The target is acyloxyacyl hydrolase from Shewanella, possibly a single domain of it.

Target sequence: MLRNAIHFAITFILFTSLNVNATEKPSLSAGISTWGVLDAARLHSLVLNYEHHELSQLYGIKPTVIVMLGEQSHSYFAIGAAKYFEITPQLSFGIGFSSGYVNKTENLGYNLEFYSRAILNYELAKEQFMTLEVGHISNAGFSDKNPGSENVVLSYGWSF

Starting minibinder sequence: QSSIPPNMSGMTKEELMRQILKVIFEIIEVIVNSDDDDGGDGDEDRRRLAQLISELFELAFALLAKEMEQ

Backbone model:
């Protein structure tokens, strides 16, 4: 009885410590983006995302750097910000806004791109998370019919 | 073309978050159901997805505004 109570107390303490939401901290994540999510001719990209720690003087936004490396040799580099709202200790909703540069103009018509995203962030373990994102890119190139202007991203990341 | 929910300034943070989660599940439903042959109009699903994403960002900005009041 006493041994079991001690094991329960240790387990409970460890469990509650592991339930800290890490969206406040710097993070690096990698994932896959699928553009044209409702179209038959979808395009896929590797997504690398760095978020800096929350800036309390700026309403808790996280400065953000995004790199996408995609099919058809396109690349995208952007900087911006993200903001998270805690739903539970393990689950947060976020939004992100970024402005960036694409290296290929044949489908885009213009190199400057604005990217907005909505984010679900789930803490898998201490300082490890997954995200599911839906995003929209606004520009003349991406507003044509191919590829689509919306994407879905599934990522895995680490906070530190 | 107003997709703005009425009276977002009068909603609590909890009401805003509940609506955000509802919209997220609607987005997932649109995406998951998009690979049937659409009854012949994929543009309708695309318009609905765009509208849902816009509503989601409007709700998120309202939530941010509530945090800024504190």
């Amino acid at each position: 009885m006493l041994r079991n109570a001690i094991h329960f107390a240790i387990t409970f303490i460890l469990f509650t410590s592991l339930n800290v939401n890490a969206t406040e901290k710097p993070s690096l994540s990698a994932g896959i983006s699928t553009w044209g999510v409702l179209d038959a001719a979808r395009l896929h990209s590797l997504v690398l995302n760095y978020e800096h720690h929350e800036l309390s003087q700026l309403y808790g936004i996280k400065p953000t750097v995004i790199v996408m490396l995609g099919e058809q040799s396109h690349s995208y580099f952007a900087i911006g910000a993200a903001k998270y709202f805690e739903i539970t200790p393990q689950l947060s909703f976020g939004i992100g806004f970024s402005s960036g540069y694409v290296n290929k103009t044949e489908n885009l018509g213009y190199n400057l791109e604005f990217y907005s995203r909505a984010i679900l962030n789930y803490e898998l373990a201490k300082e490890q998370f997954m995200t599911l994102e839906v995003g929209h890119i606004s520009n003349a190139g991406f507003s044509d019919k191919n590829p689509g202007s919306e994407n879905v991203v599934l990522s895995y990341g680490w906070s530190f | 073309q107003s997709s703005i929910p009425p009276n977002m300034s009068g909603m609590t943070k909890e009401e805003l978050m509940r609506q955000i989660l509802k919209v997220i599940f609607e987005i997932i439903e649109v995406i998951v159901n998009s690979d049937d042959d659409d009854g012949g109009d994929g543009d309708e699903d695309r318009r609905r997805l765009a509208q849902l994403i816009s509503e989601l960002f409007e709700l998120a900005f309202a939530l941010l505004a509530k945090e800024m009041e504190q």

All structures and binding changes described here are computational predictions, not experimental observations.

The first variant was M8Y+D45N+R46K. On the binder, M8 had no lasting target contact, D45 grazed the target's L38, and R46 lay against L38 while forming a salt bridge with the target's D39. Predicted binding was essentially unchanged, so the starting design remained the running best. Lysine kept the positive charge and the salt bridge, while Y8 and N45 added no contacts.

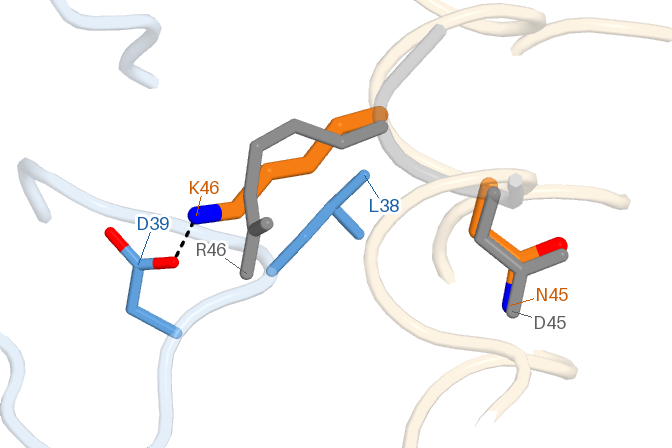
R46K and D45N near L38 and D39, with old side chains in gray, new ones in orange and target residues in blue. Each close-up shows one of several predicted models, with close polar atoms joined by dashes; the text counts only contacts that most of the models share.

A50R replaced an alanine in the binder's second helix that only brushed the target's E150. This was predicted to stabilize the complex and became the running best. The arginine formed a salt bridge with E150, leaned on H136 and hydrogen-bonded to the backbone of P147. Its length and charge probably let it reach polar partners that alanine could not.

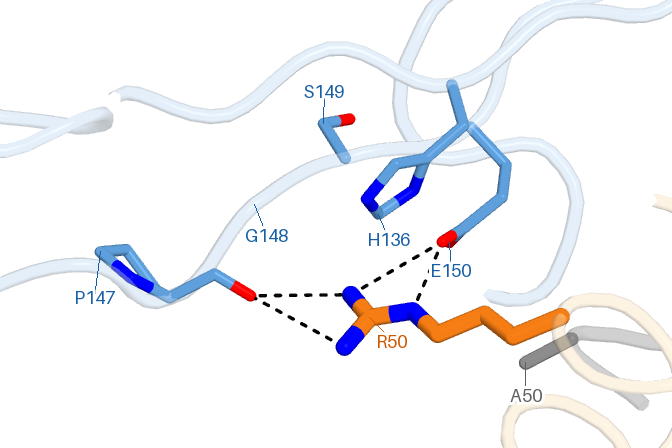
A50R with the target's H136, P147 and E150.

S34L changed a first-helix serine that lightly touched the target's L38. The variant was predicted to bind more weakly and was dropped. Leucine found no stable partner, and although contacts formed elsewhere, several were lost, including the binder's R46 salt bridge to D39. The larger side chain may have shifted how the helices sat.

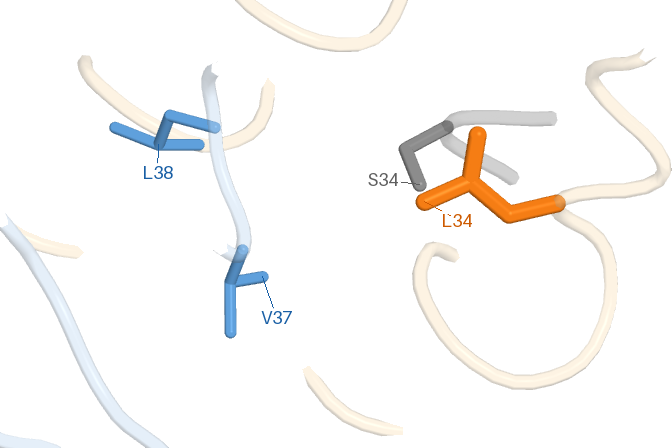
S34L beside the target's V37 and L38.

F57Q swapped out a second-helix phenylalanine that rested on the target's I95, S116 and R117. Predicted binding was far weaker, and the change was discarded. The binder could no longer be placed reliably, suggesting that this design depended heavily on the ring's packing against the target's strands.

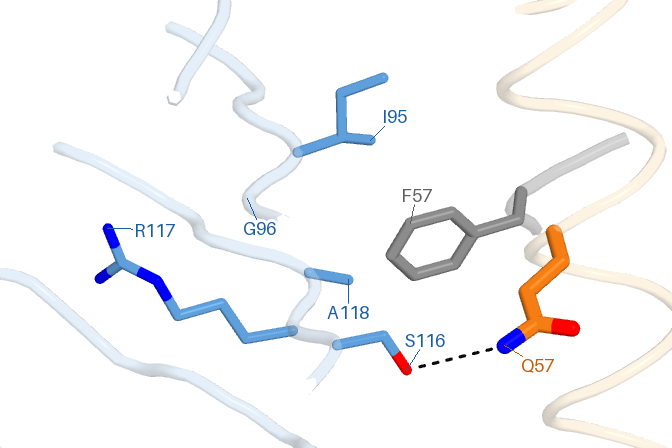
F57Q with the target's I95, S116 and R117.

Next came I24F+R46K. The binder's I24, in the first helix, touched the target's F93 and L120, and R46 paired with D39. The variant was predicted to bind more tightly and became the running best. F24 spread across A118, I119, L120, L132, E133 and V134, the binder's L21, F25 and I28 gained contacts, and K46 kept the salt bridge. A broad ring plausibly suits this mostly hydrophobic patch, though neither change was tested alone.

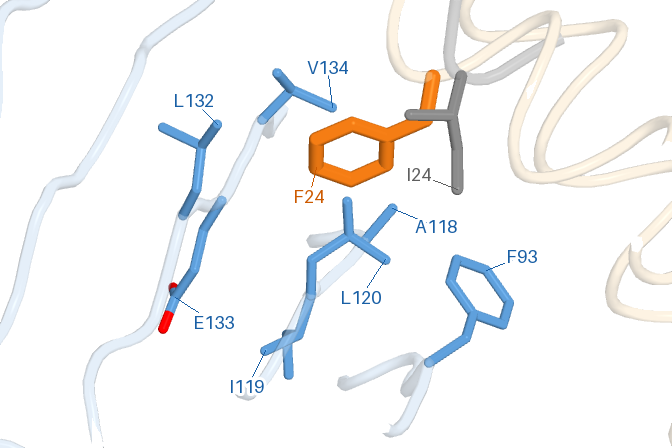
I24F among the target's F93, A118, L120, L132 and V134.

F24Q+D45F altered that ring along with the binder's D45, which skimmed the target's L38. The pair was predicted to destabilize the complex severely and was set aside. No dependable binding arrangement emerged. Putting a polar amide on a hydrophobic patch is a likely cause, but D45F may have contributed.

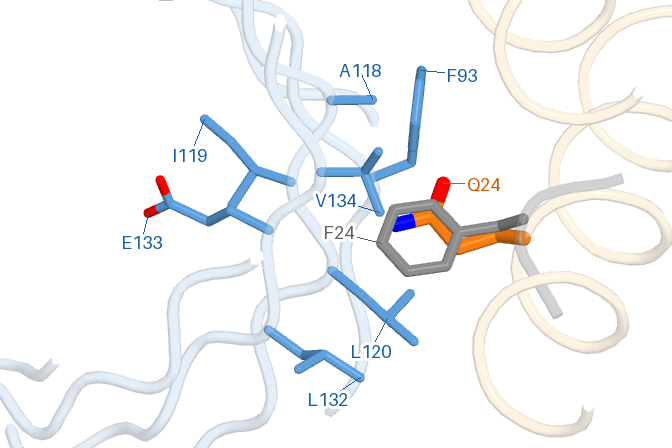
F24Q with the target's A118, L120, L132 and V134.

L49I changed a second-helix leucine that contacted the target's L38 and E150. Predicted binding held about level, and leucine stayed. Isoleucine kept L38 but lost E150, while the binder's D45 settled against L38. A similarly sized hydrophobic residue seemed to serve about as well.

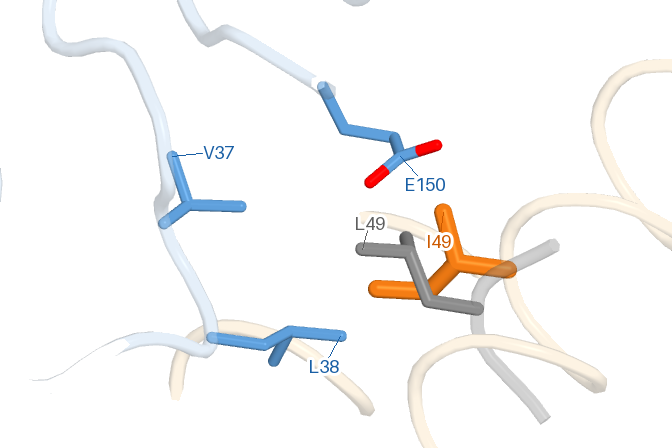
L49I near the target's L38 and E150.

M17L replaced a first-helix methionine lying across the target's F85, I87 and F93. It made little difference to predicted binding and was not kept. Leucine retained only I87, hinting that methionine's wider reach was worth little.

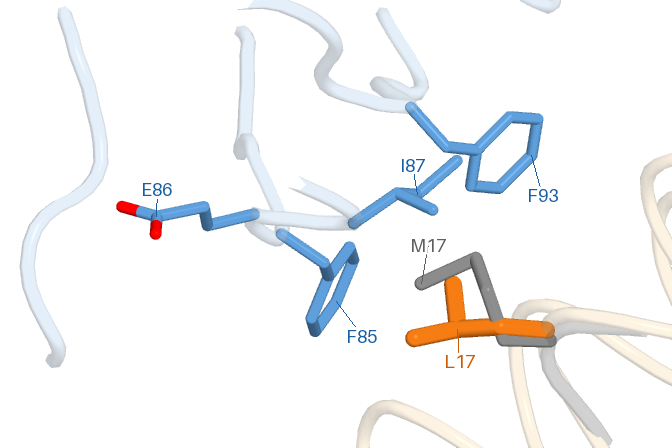
M17L with the target's F85, I87 and F93.

M17K put lysine in place of the same methionine. Predicted binding was stronger, making this the running best. K17 touched I87 and hydrogen-bonded to the backbone of the target's E86, while the binder's F24 gained contact with F93. Lysine's carbon chain probably supplied enough packing, and its amino group added a bond that neither methionine nor leucine could.

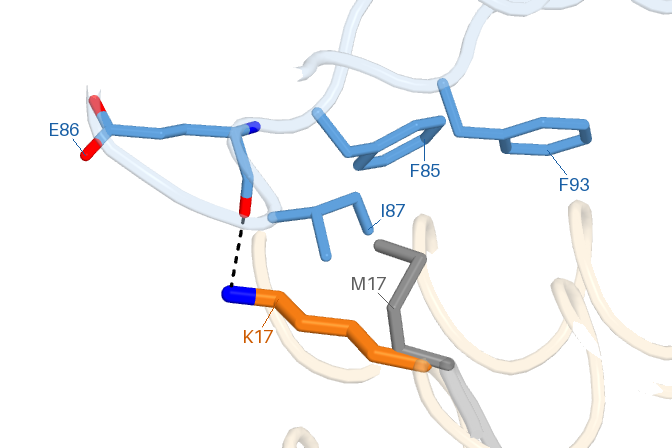
M17K with the target's F85, E86 and I87.

F57H+L64V+E67M changed three second-helix residues. F57 lay on the target's I95, F97, S116 and R117, while L64 and E67 both met F85 and K83, E67 forming a salt bridge with the latter. The variant was predicted to bind much more weakly and was rejected. H57 only grazed S116, and V64 and M67 kept F85 but lost K83. Reduced packing and the missing charge pair could both have mattered.

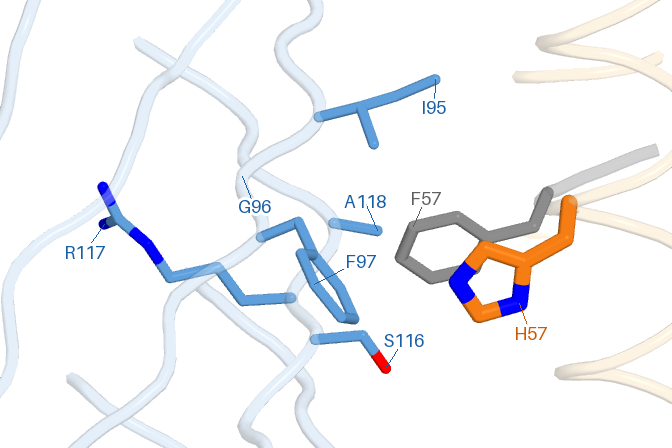
F57H with the target's I95, F97, S116 and R117.

F57Q was then tried on the current running best, removing the same ring contacts. It was predicted to destabilize the complex, though less severely than before, and F57 stayed. Glutamine hydrogen-bonded to the target's S116, apparently too little to replace the packing. The changes adopted since its earlier test may have helped hold the binder in place.

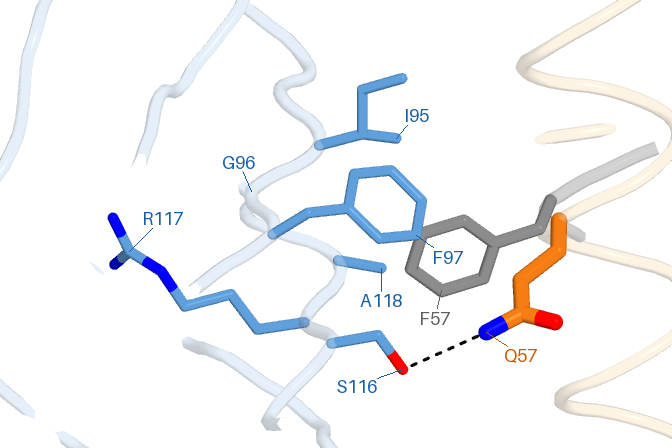
F57Q beside the target's I95, F97 and S116.

In L21K+D36F+F57N, the binder's L21 had touched the target's L120, D36 had brushed the target's D39, A40 and R42, and F57 had covered its patch around I95. Predicted binding was far weaker, so none was adopted. The complex had no trustworthy modelled arrangement. Making two hydrophobic contact residues polar could explain this, but the individual effects are unknown.

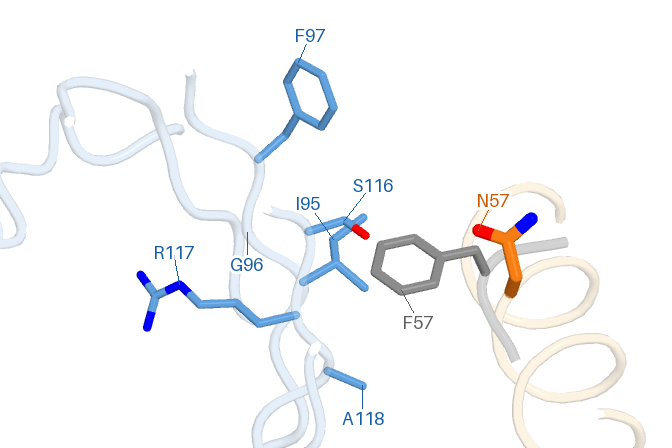
F57N with the target's I95, F97, S116 and R117.

F24T+I31L+F61M changed the binder's broad F24 contact, its I31 against the target's V37 and V152, and its F61 against F97. This combination was predicted to bind more weakly and was left behind. T24 reached only L120, L31 kept both partners, and M61 just grazed I95. Losing the two rings seems a likelier cause than the conservative change at 31.

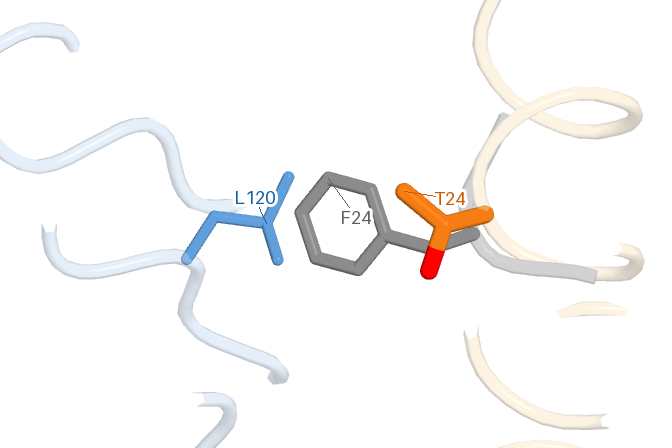
F24T near the target's L120, with the earlier binder superimposed on the variant.

G42R+L49F+I53L fell in the second helix, where G42 had no regular target contact, L49 touched the target's L38 and E150, and I53 skimmed G135 and E150. Together they were predicted to stabilize the complex and became the running best. F49 extended to V134 and G135, and L53 settled on S116 and G135. The binder's new R42 lay against the target's D39 and A40, while the binder's D35 formed a salt bridge with the target's own R42. Larger side chains may have filled space over the glycine at 135 and along the loop, though the credit cannot be divided.

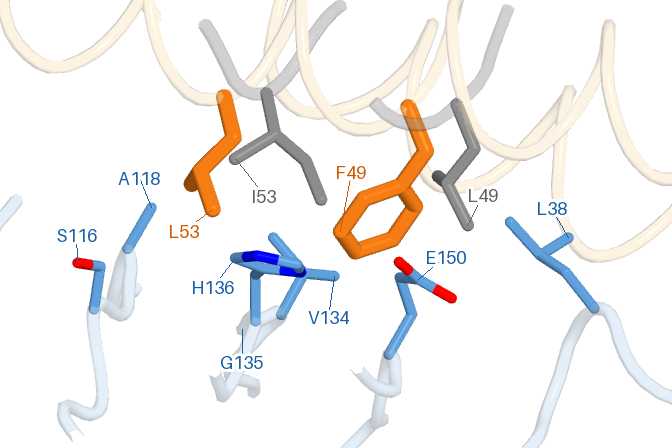
L49F and I53L with the target's L38, S116, V134, G135 and E150.

F57Q+A60G replaced the binder's F57, now on the target's I95 and S116, and A60, on F85 and I95. Predicted binding was about the same, and the running best stood. Q57 hydrogen-bonded to S116 and lay against F97, while G60 made only faint contacts. Better anchoring elsewhere may have made the ring dispensable, or glycine may have helped accommodate glutamine.

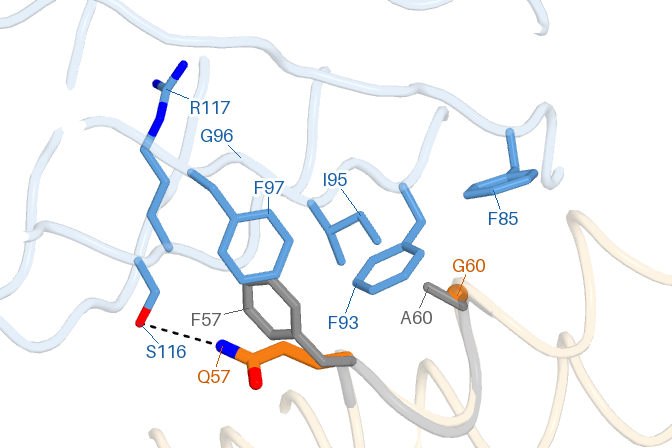
F57Q and A60G with the target's F85, I95, F97 and S116.

S34L+L56M+A60K changed binder residues that had grazed the target's V37 and L38, rested on F93, and touched F85 and I95, respectively. The set was predicted to destabilize the complex greatly and was abandoned. No convincing placement was found. A long, charged lysine may fit poorly in alanine's hydrophobic spot, although S34L had already weakened predicted binding alone.

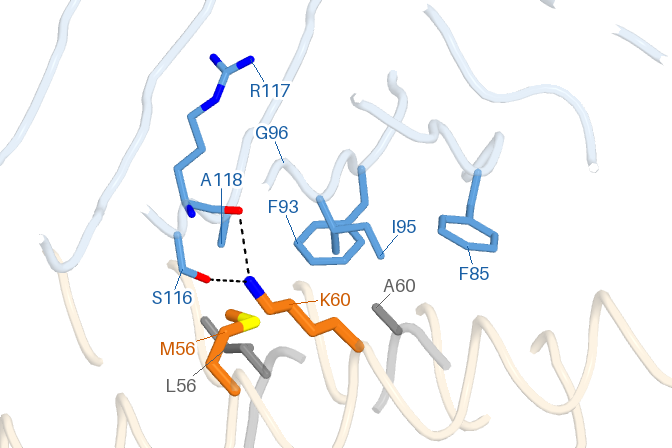
A60K and L56M with the target's F85, F93 and I95.

I20A+D35V altered the first helix, where I20 touched the target's F93 and D35 paired with the target's R42. Predicted binding hardly moved, and neither change was retained. A20 still reached F93, V35 lost the salt bridge, and the binder's L21 gained contacts with L91 and L120. Those gains may have offset the loss, or the salt bridge may have mattered little.

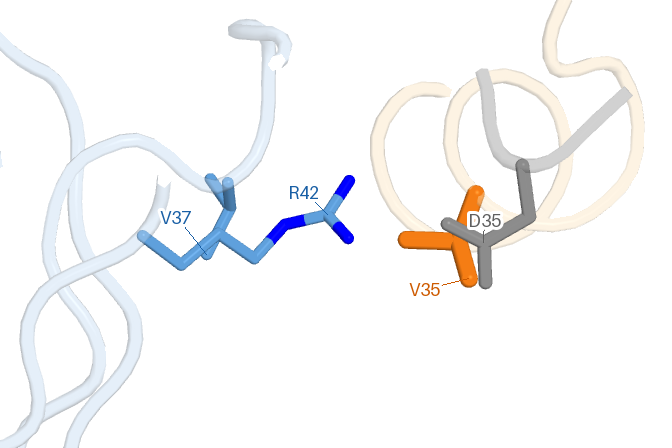
D35V near the target's V37 and R42.

Q19E+V23T changed two first-helix residues with no persistent target contact. The variant was predicted to bind about as tightly and was not carried forward. Both positions stayed clear of the target, which probably explains the indifference.

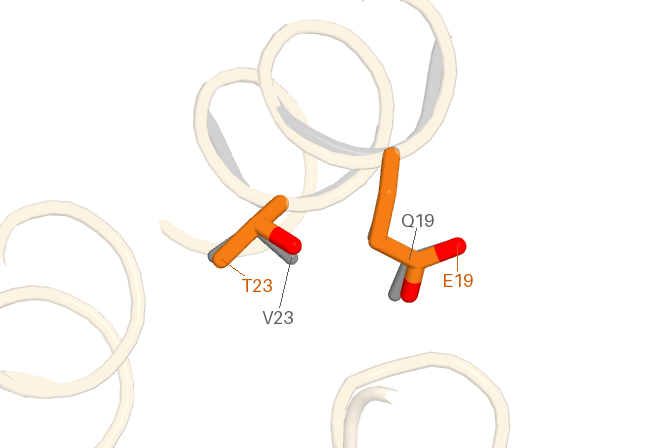
Q19E and V23T, with no target residue close enough to draw.

The overall best design carried M17K+I24F+G42R+R46K+L49F+A50R+I53L. It was predicted to bind far more tightly than the starting design, with a confidently modelled interface.

Final sequence: QSSIPPNMSGMTKEELKRQILKVFFEIIEVIVNSDDDDGGDRDEDKRRFRQLLSELFELAFALLAKEMEQ

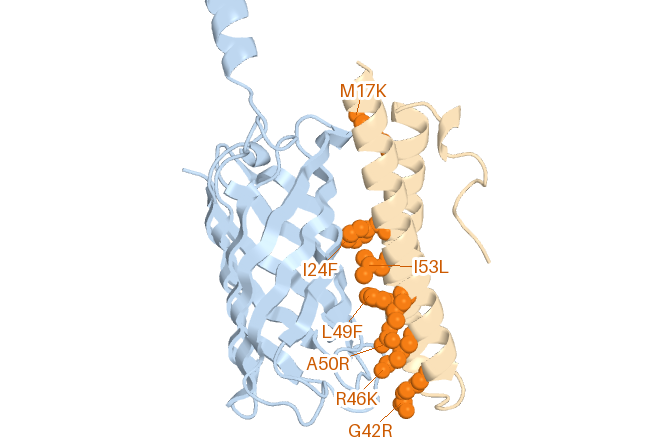
The final complex, with the target in pale blue, the binder in pale orange and side chains that differ from the start as orange spheres.

For this target, the predictions favor broad hydrophobic coverage of the strands. The best design placed the binder's F24 over the target's F93, A118, L120, L132 and V134, with binder residues F49 and L53 around the target's G135. Phenylalanine was also favored at binder position 57, near the target's I95 and S116, although glutamine was tolerated alongside A60G in the most developed design. The binder's L56, A60, L63 and L64 extended this surface across the target's F93 and F85.

Around that core, the predictions favor long, positively charged binder side chains: lysine at 17 for the target's E86 backbone, arginine at 50 for its E150 and P147, and lysine or arginine at 46 for its D39. They argue against leucine at binder position 34 and, in most settings, polar replacements at 57. With less certainty, because other changes came along, they also discourage small or polar residues at 24, lysine at 21 or 60, and giving up the binder's E67 salt bridge to the target's K83.